Substitutions in a nanobody modelled against a GIY-YIG domain-containing protein

Target sequence: MRNKRDTYVYELFDSRKIVYIGITDDLERREQEHLGEGKKFTSIRTMSPKLTKESALEREDERISQYQKGHNGRTPKYNKK

Starting nanobody (VHH): QVQLVESGGGLVQPGGSLRLSCAASGFTSSITNAYWVRQAPGKGPEWLSHMYLKDGSAKYTDSVKGRFTISRDNAKNTLYLQMNSLKPDDTAVYYCVAVTLKRGTVDYWGQGTQVTVSS

The two are predicted to dock like this:
Amino acid sequence: MRNKRDTYVYELFDSRKIVYIGITDDLERREQEHLGEGKKFTSIRTMSPKLTKESALEREDERISQYQKGHNGRTPKYNKK
Amino acid sequence: QVQLVESGGGLVQPGGSLRLSCAASGFTSSITNAYWVRQAPGKGPEWLSHMYLKDGSAKYTDSVKGRFTISRDNAKNTLYLQMNSLKPDDTAVYYCVAVTLKRGTVDYWGQGTQVTVSS
Repeated sequence: MRNKRDTYVYELFDSRKIVYIGITDDLERREQEHLGEGKKFTSIRTMSPKLTKESALEREDERISQYQKGHNGRTPKYNKK
Repeated sequence: QVQLVESGGGLVQPGGSLRLSCAASGFTSSITNAYWVRQAPGKGPEWLSHMYLKDGSAKYTDSVKGRFTISRDNAKNTLYLQMNSLKPDDTAVYYCVAVTLKRGTVDYWGQGTQVTVSS
């Protein structure tokens, strides 16, 4: 079993506004998938170095919770509730 | 290729300060994000601080917020971590990490510098 650090936490921005929080092991592929799904954003930014998938999932949950604290419990525009 | 070299670690008393440096060389213009990460004995890596290099914006984990400051000197291709009010729990090997977002995402790690906070 491997505990490989291969996963980024990332965010999509529309100008200065976070519109999606997620994880991926391939930012280029994931960006293209988001564009193909019709999401509108101006940039994609890493919010972590490479982490294990388990750690990235924990960090993603923390980031979504932080967003919710500042937005009356709402998730970013493109995140599911 | 990007090479990162950390320095500035050492032994310090509780309450003391240290400034870590991370000198970058190679294809440094491709770096878009930079981080400080630490690893204490027997623990996994802990992300501490992040800078988005396009605009210099910085973020910190709660355990270091208010005590640590990430900064940079673009002329020297050097990232810094100013560490104030150090505690024994800050004892760890500290790494800088640089990430590219172009031509395949890659992160680069330095060798680490030891910080020891002890009476």

The site centres on the target's Ile44–Thr46 strand and the following loop, which includes Ser48, Pro49 and Lys50. Strand residue Tyr8 and helix residues Leu27, Arg59 and Arg63 also lie at the interface. Numbering is sequential along each chain, without an antibody scheme. All structures and binding effects here are model predictions, and experiments might show otherwise. Each round modifies the current lead, initially the starting nanobody, and is compared with it.

Round 1. Binder Thr105 to Leu, in CDR3, lowers predicted affinity. The threonine rests against the target's Tyr8 and Leu27. Leucine might seem suited to these hydrophobic neighbours, but the variant cannot be placed reliably, perhaps because the larger side chain does not fit.

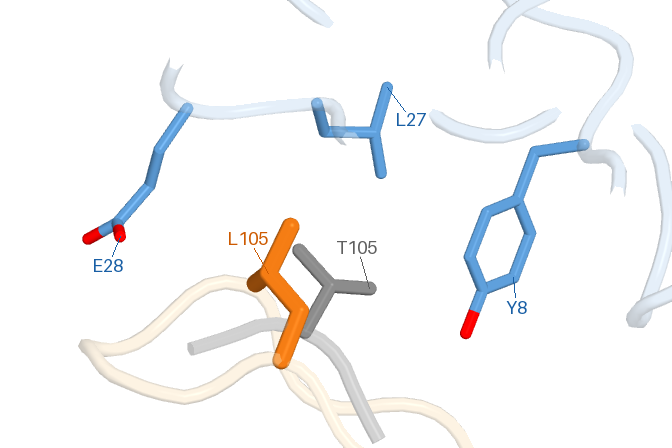
Thr105 to Leu is overlaid on the earlier pose near target Tyr8, Leu27 and Glu28, with the old side chain gray, the new one orange and target residues blue. Only one of the repeated predictions is pictured each time, with dashes for its possible hydrogen bonds; the text goes by what most predictions agree on, which may be fewer bonds.

Round 2. Binder Lys59 to Gly, in CDR2, is expected to hurt. The lysine lies near the target's Arg63, also positive, yet removing it leaves the binding mode uncertain. Glycine's flexibility may cost more than relieving the repulsion gains.

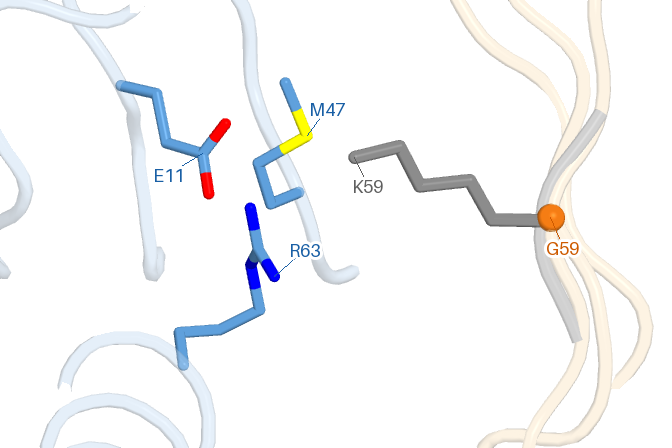
Lys59 to Gly is overlaid on the earlier pose near target Glu11, Met47 and Arg63.

Round 3. With binder Tyr52 to Ser, in CDR2, predicted affinity falls. The ring lies against the target's Arg45, and serine is probably too short to cover that long side chain. No dependable complex emerges.

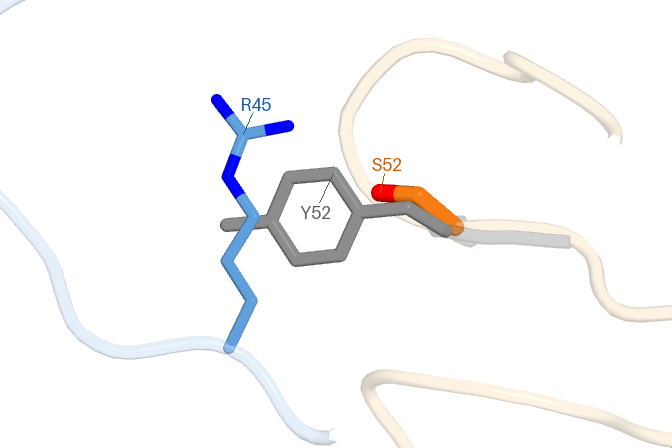
Tyr52 to Ser is overlaid on the earlier pose beside target Arg45.

Round 4. Binder Val99 to Arg, Arg103 to Pro and Asp107 to Glu, all in CDR3, are together expected to hurt. In the lead, Val99 touches target Tyr8, Arg103 grazes Glu28, and Asp107 hydrogen-bonds to the Lys50 backbone. The variant's placement is uncertain, and no single substitution can be blamed.

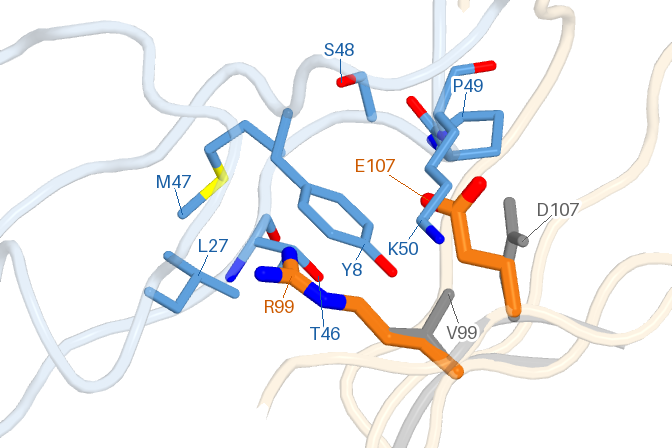
Asp107 to Glu and Val99 to Arg are overlaid on the earlier pose near target Tyr8, Pro49 and Lys50.

Round 5. Predicted affinity falls with binder Tyr35 to Thr, in CDR1. The tyrosine hydrogen-bonds to target Thr46 and the Ser48 backbone while lying against Ser48 and Pro49. Threonine probably offers too little reach and surface to replace it, and no reliable pose results.

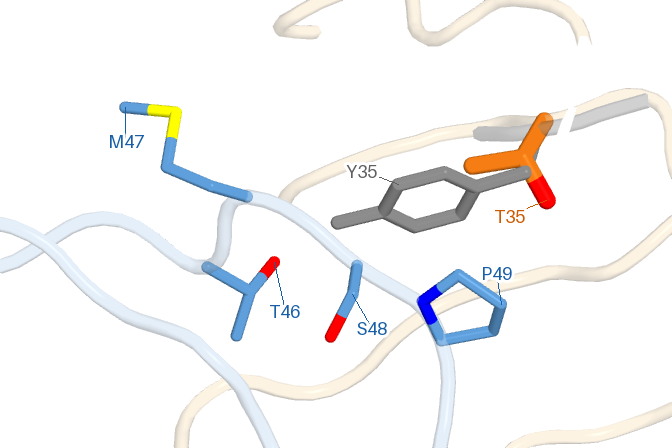
Tyr35 to Thr is overlaid on the earlier pose beside target Thr46 through Pro49.

Round 6. Combining binder Asn33 to Asp in CDR1 with Arg103 to Leu and Asp107 to Tyr in CDR3 lowers predicted affinity. The changes put at risk the hydrogen bonds from Asn33 to target Thr46 and from Asp107 to the Lys50 backbone. The complex is too uncertain to separate their effects.

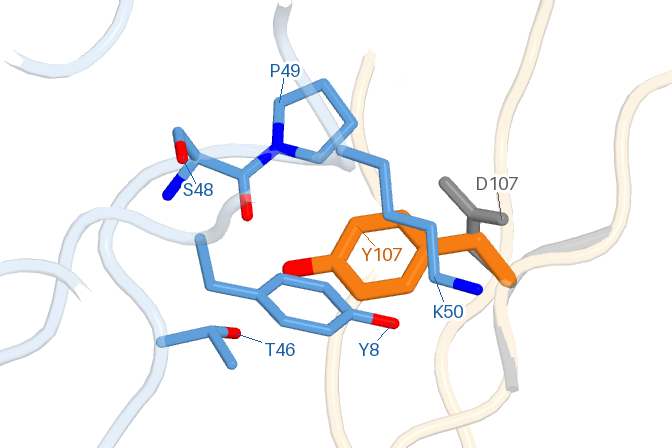
Asp107 to Tyr is overlaid on the earlier pose near target Tyr8, Pro49 and Lys50.

Round 7. Binder Leu101 to Ile, in CDR3, is expected to hurt. The leucine only brushes target Leu27, Ile44 and Thr46, and such light contacts do not explain why its isomer lacks a well-defined pose.

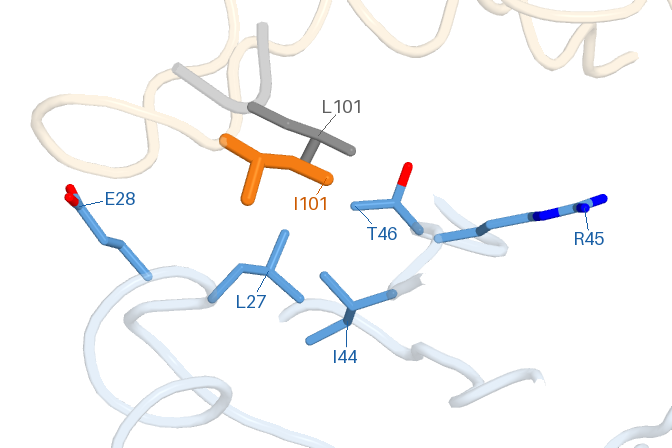
Leu101 to Ile is shown near target Leu27, Ile44, Arg45 and Thr46.

Round 8. Binder Ser57 to Lys and Lys59 to Thr in CDR2, with Leu101 to Phe in CDR3, reduce predicted affinity. Ser57 sits at the edge of target Arg45, where a lysine could be repelled. The variant has no reliable placement, however, and any of the substitutions could be responsible. The starting nanobody remains the current lead.

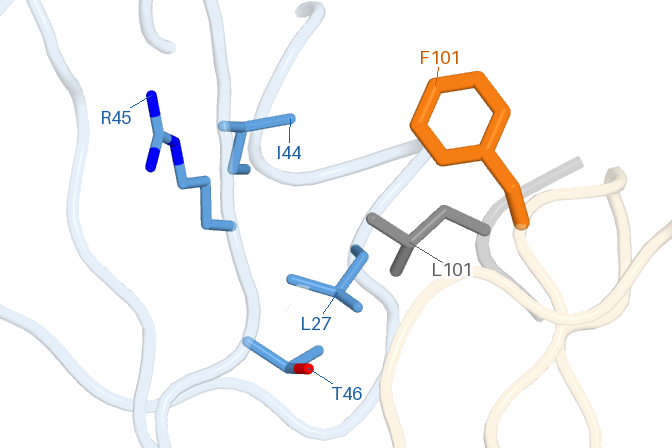
Leu101 to Phe is overlaid on the earlier pose near target Leu27, Ile44, Arg45 and Thr46.

Round 9. Binder Gly104 to Pro, in CDR3, raises predicted affinity greatly. Both residues merely graze target Glu28, but the nanobody shifts. Its framework Val37 now meets target Pro49, and its Pro45 meets Leu51 and Thr52. Proline restricts the backbone, so it may hold CDR3 in a shape that lets the framework settle onto the target loop. This variant becomes the current lead.

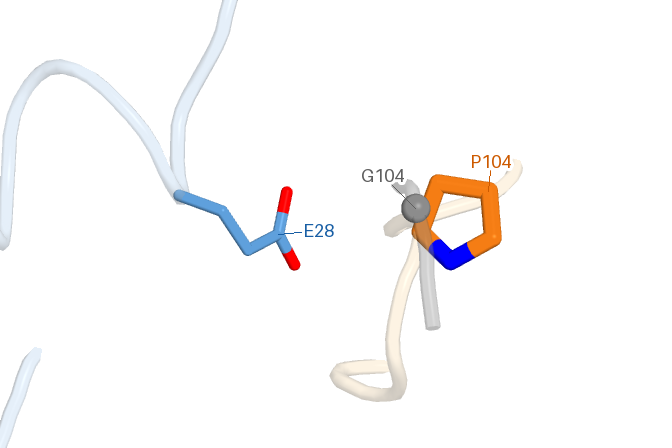
Gly104 to Pro is shown beside target Glu28.

Round 10. Predicted affinity falls sharply with binder Asp107 to Glu. The aspartate lies against target Pro49 and Lys50 and hydrogen-bonds to the Lys50 backbone. Glutamate keeps the charge but gives no dependable pose, suggesting that side-chain length is critical here.

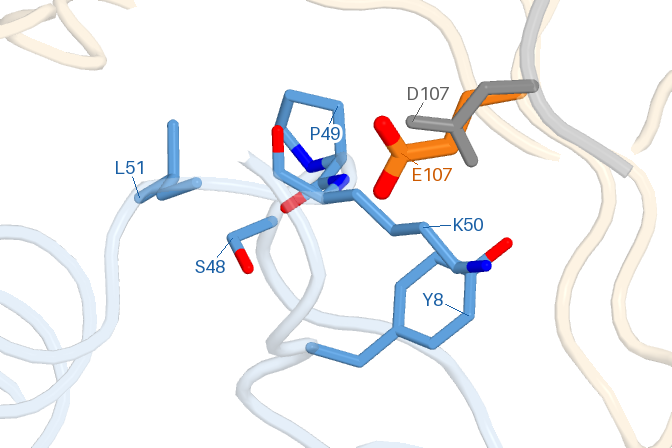
Asp107 to Glu is overlaid on the earlier pose near target Tyr8, Pro49 and Lys50.

Round 11. Binder Arg103 to Pro with Val106 to Ser, both in CDR3, is expected to hurt considerably. Position 103 goes from no stable contact to touching target Glu28, while position 106 only skims Tyr8 in either form. These contacts do not account for the loss.

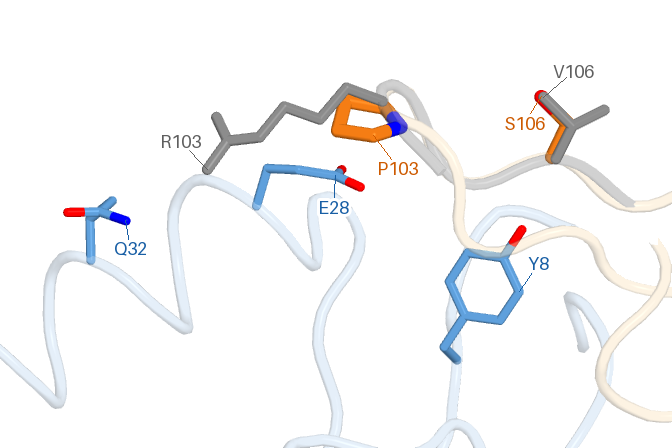
Arg103 to Pro and Val106 to Ser are shown near target Tyr8, Glu28 and Gln32.

Round 12. Binder Tyr35 to Phe, Tyr52 to Met and Val99 to Thr, one in each CDR, are together expected to help. Phe35 gives up the hydroxyl's hydrogen bonds but stays against target Met47, Ser48 and Pro49. Met52 loses the tyrosine's contact with Arg45, and Thr99 touches Pro49 as valine did.

Elsewhere, binder Asn33 and Thr105 lose hydrogen bonds to target Thr46 and Glu28, respectively. The framework gains contacts: Trp47 bonds to the target's Met47 backbone, the Tyr60 backbone bonds to Gln66, and Asp62 meets target Glu62. These may outweigh the losses. All three substitutions pass into the current lead.

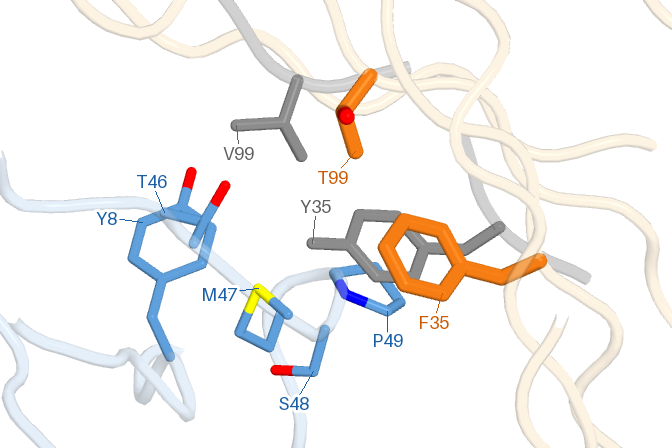
Tyr35 to Phe and Val99 to Thr are shown near target Tyr8 and Thr46 through Pro49.

Round 13. Reverting binder Phe35 to Tyr lowers predicted affinity. The ring keeps its contacts and regains a hydrogen bond to the target's Ser48 backbone. However, binder Tyr60 and Asp62 lose their contacts with target Gln66, and Asp62 loses a salt bridge to Lys69. Accommodating the hydroxyl may draw the framework away from that helix.

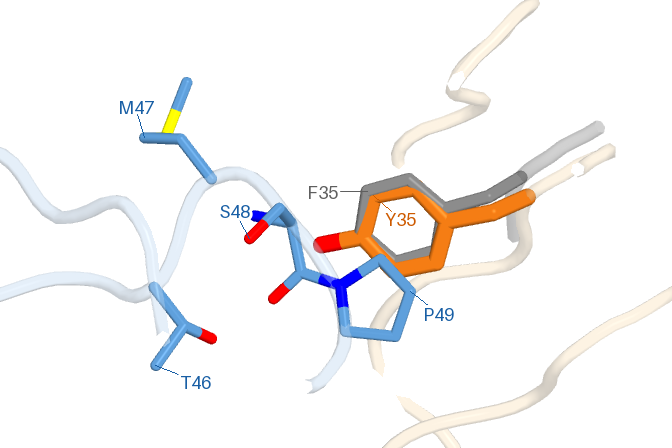
Phe35 to Tyr is shown beside target Thr46 through Pro49.

Round 14. Binder Val106 to Asp causes a large fall in predicted affinity. The valine has no persistent target contact, yet the variant cannot be placed reliably. Together with the serine in round 11, this suggests that a hydrophobic residue here supports the shape of CDR3.

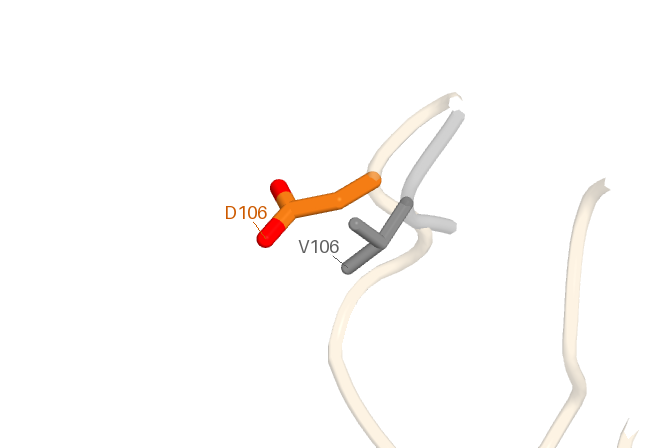
Val106 to Asp is overlaid on the earlier pose, with no target residue close enough to draw.

Round 15. Binder Val97 to Ile, Lys102 to Met and Arg103 to Pro, all in CDR3, leave predicted affinity essentially unchanged. Position 97 still touches target Pro49, and position 102 makes no stable contact either way. Pro103 loses the arginine's contact with Glu28 and its salt bridge to Glu31, so these are either dispensable or compensated for. The current lead is kept.

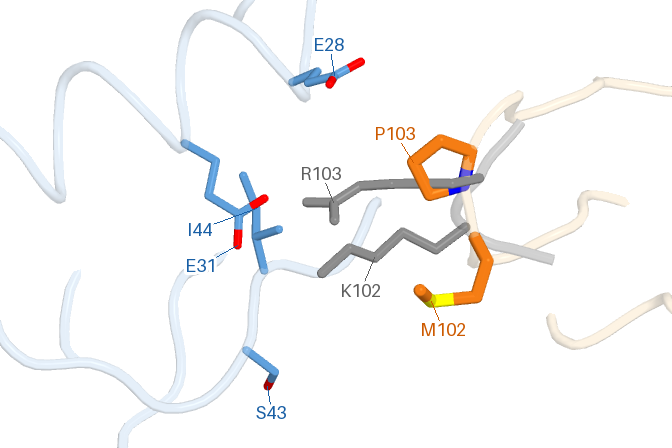
Arg103 to Pro and Lys102 to Met are shown near target Glu28, Glu31, Ser43 and Ile44.

Round 16. Predicted affinity rises with binder Asn33 to Asp and Thr99 to Gln. The asparagine scarcely reaches target Thr46, whereas aspartate forms a salt bridge with Arg45. Gln99 trades threonine's contact with Pro49 for hydrogen bonds to Thr46 and the Ser48 backbone, the partners Tyr35 once engaged. Either substitution could contribute, and the loss in round 6 need not have come from Asp33. Both join the current lead.

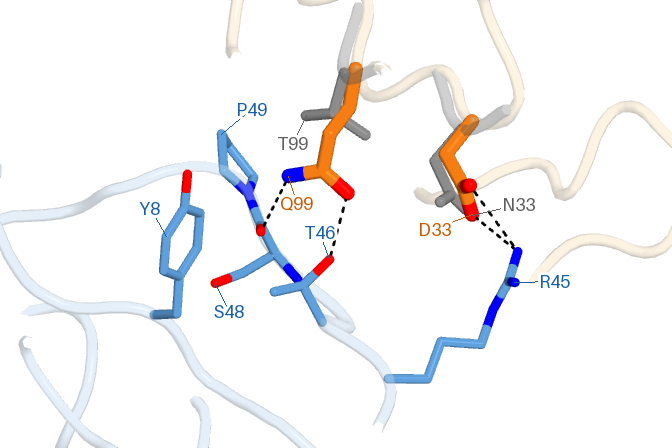
Thr99 to Gln and Asn33 to Asp are shown near target Arg45, Thr46, Ser48 and Pro49.

Round 17. Binder Phe35 to Ser is expected to hurt greatly. It removes the ring covering target Met47, Ser48 and Pro49, and no reliable pose remains. As with threonine, a small polar side chain seems unable to fill this space.

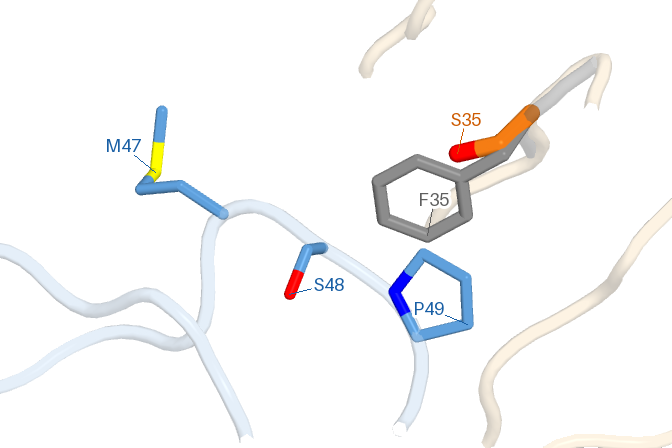
Phe35 to Ser is overlaid on the earlier pose beside target Met47, Ser48 and Pro49.

The best design is that of round 16, carrying Asp33, Phe35, Met52, Gln99 and Pro104. Its interface is modelled with confidence, and its predicted affinity is far above that of the starting nanobody.

Final sequence: QVQLVESGGGLVQPGGSLRLSCAASGFTSSITDAFWVRQAPGKGPEWLSHMMLKDGSAKYTDSVKGRFTISRDNAKNTLYLQMNSLKPDDTAVYYCVAQTLKRPTVDYWGQGTQVTVSS

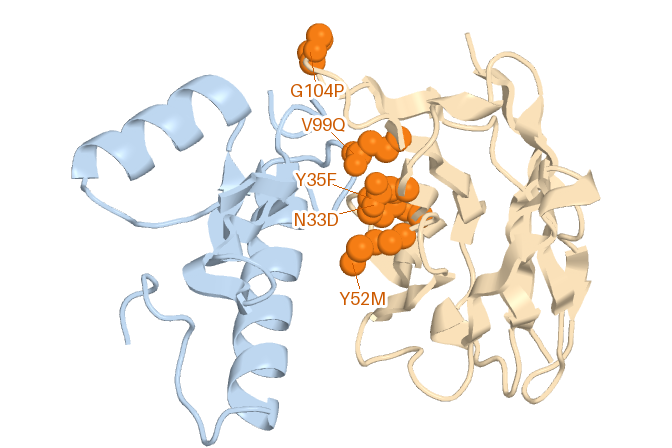
The final complex is shown with the target pale blue, the binder pale orange and side chains that differ from the start as orange spheres.

Against this target, the predictions favor hydrophobic cover over the Met47–Pro49 loop, with polar partners around it. Binder position 35 prefers an aromatic ring, with Phe ahead of Tyr, while Val97 and Trp109 also contact target Pro49. The short Asp107 suits the target's Lys50 backbone and Tyr8. Asp33 and Gln99, favored as a pair, supply an acid for target Arg45 and an amide for Thr46 and Ser48. In the final model, binder Met52 and Leu101 also lie against Arg45.

The predictions also favor Pro104 and a hydrophobic Val106, probably for CDR3 shape. The preferred pose brings binder Pro45 against target Leu51, Thr52 and Ser55, and binder Tyr60 and Asp62 against the helix bearing Gln66 and Lys69. The binder changes to avoid are small polar residues at 35, Ser at 52, Gly at 59, Ile at 101, Leu at 105, Asp at 106 and Glu at 107.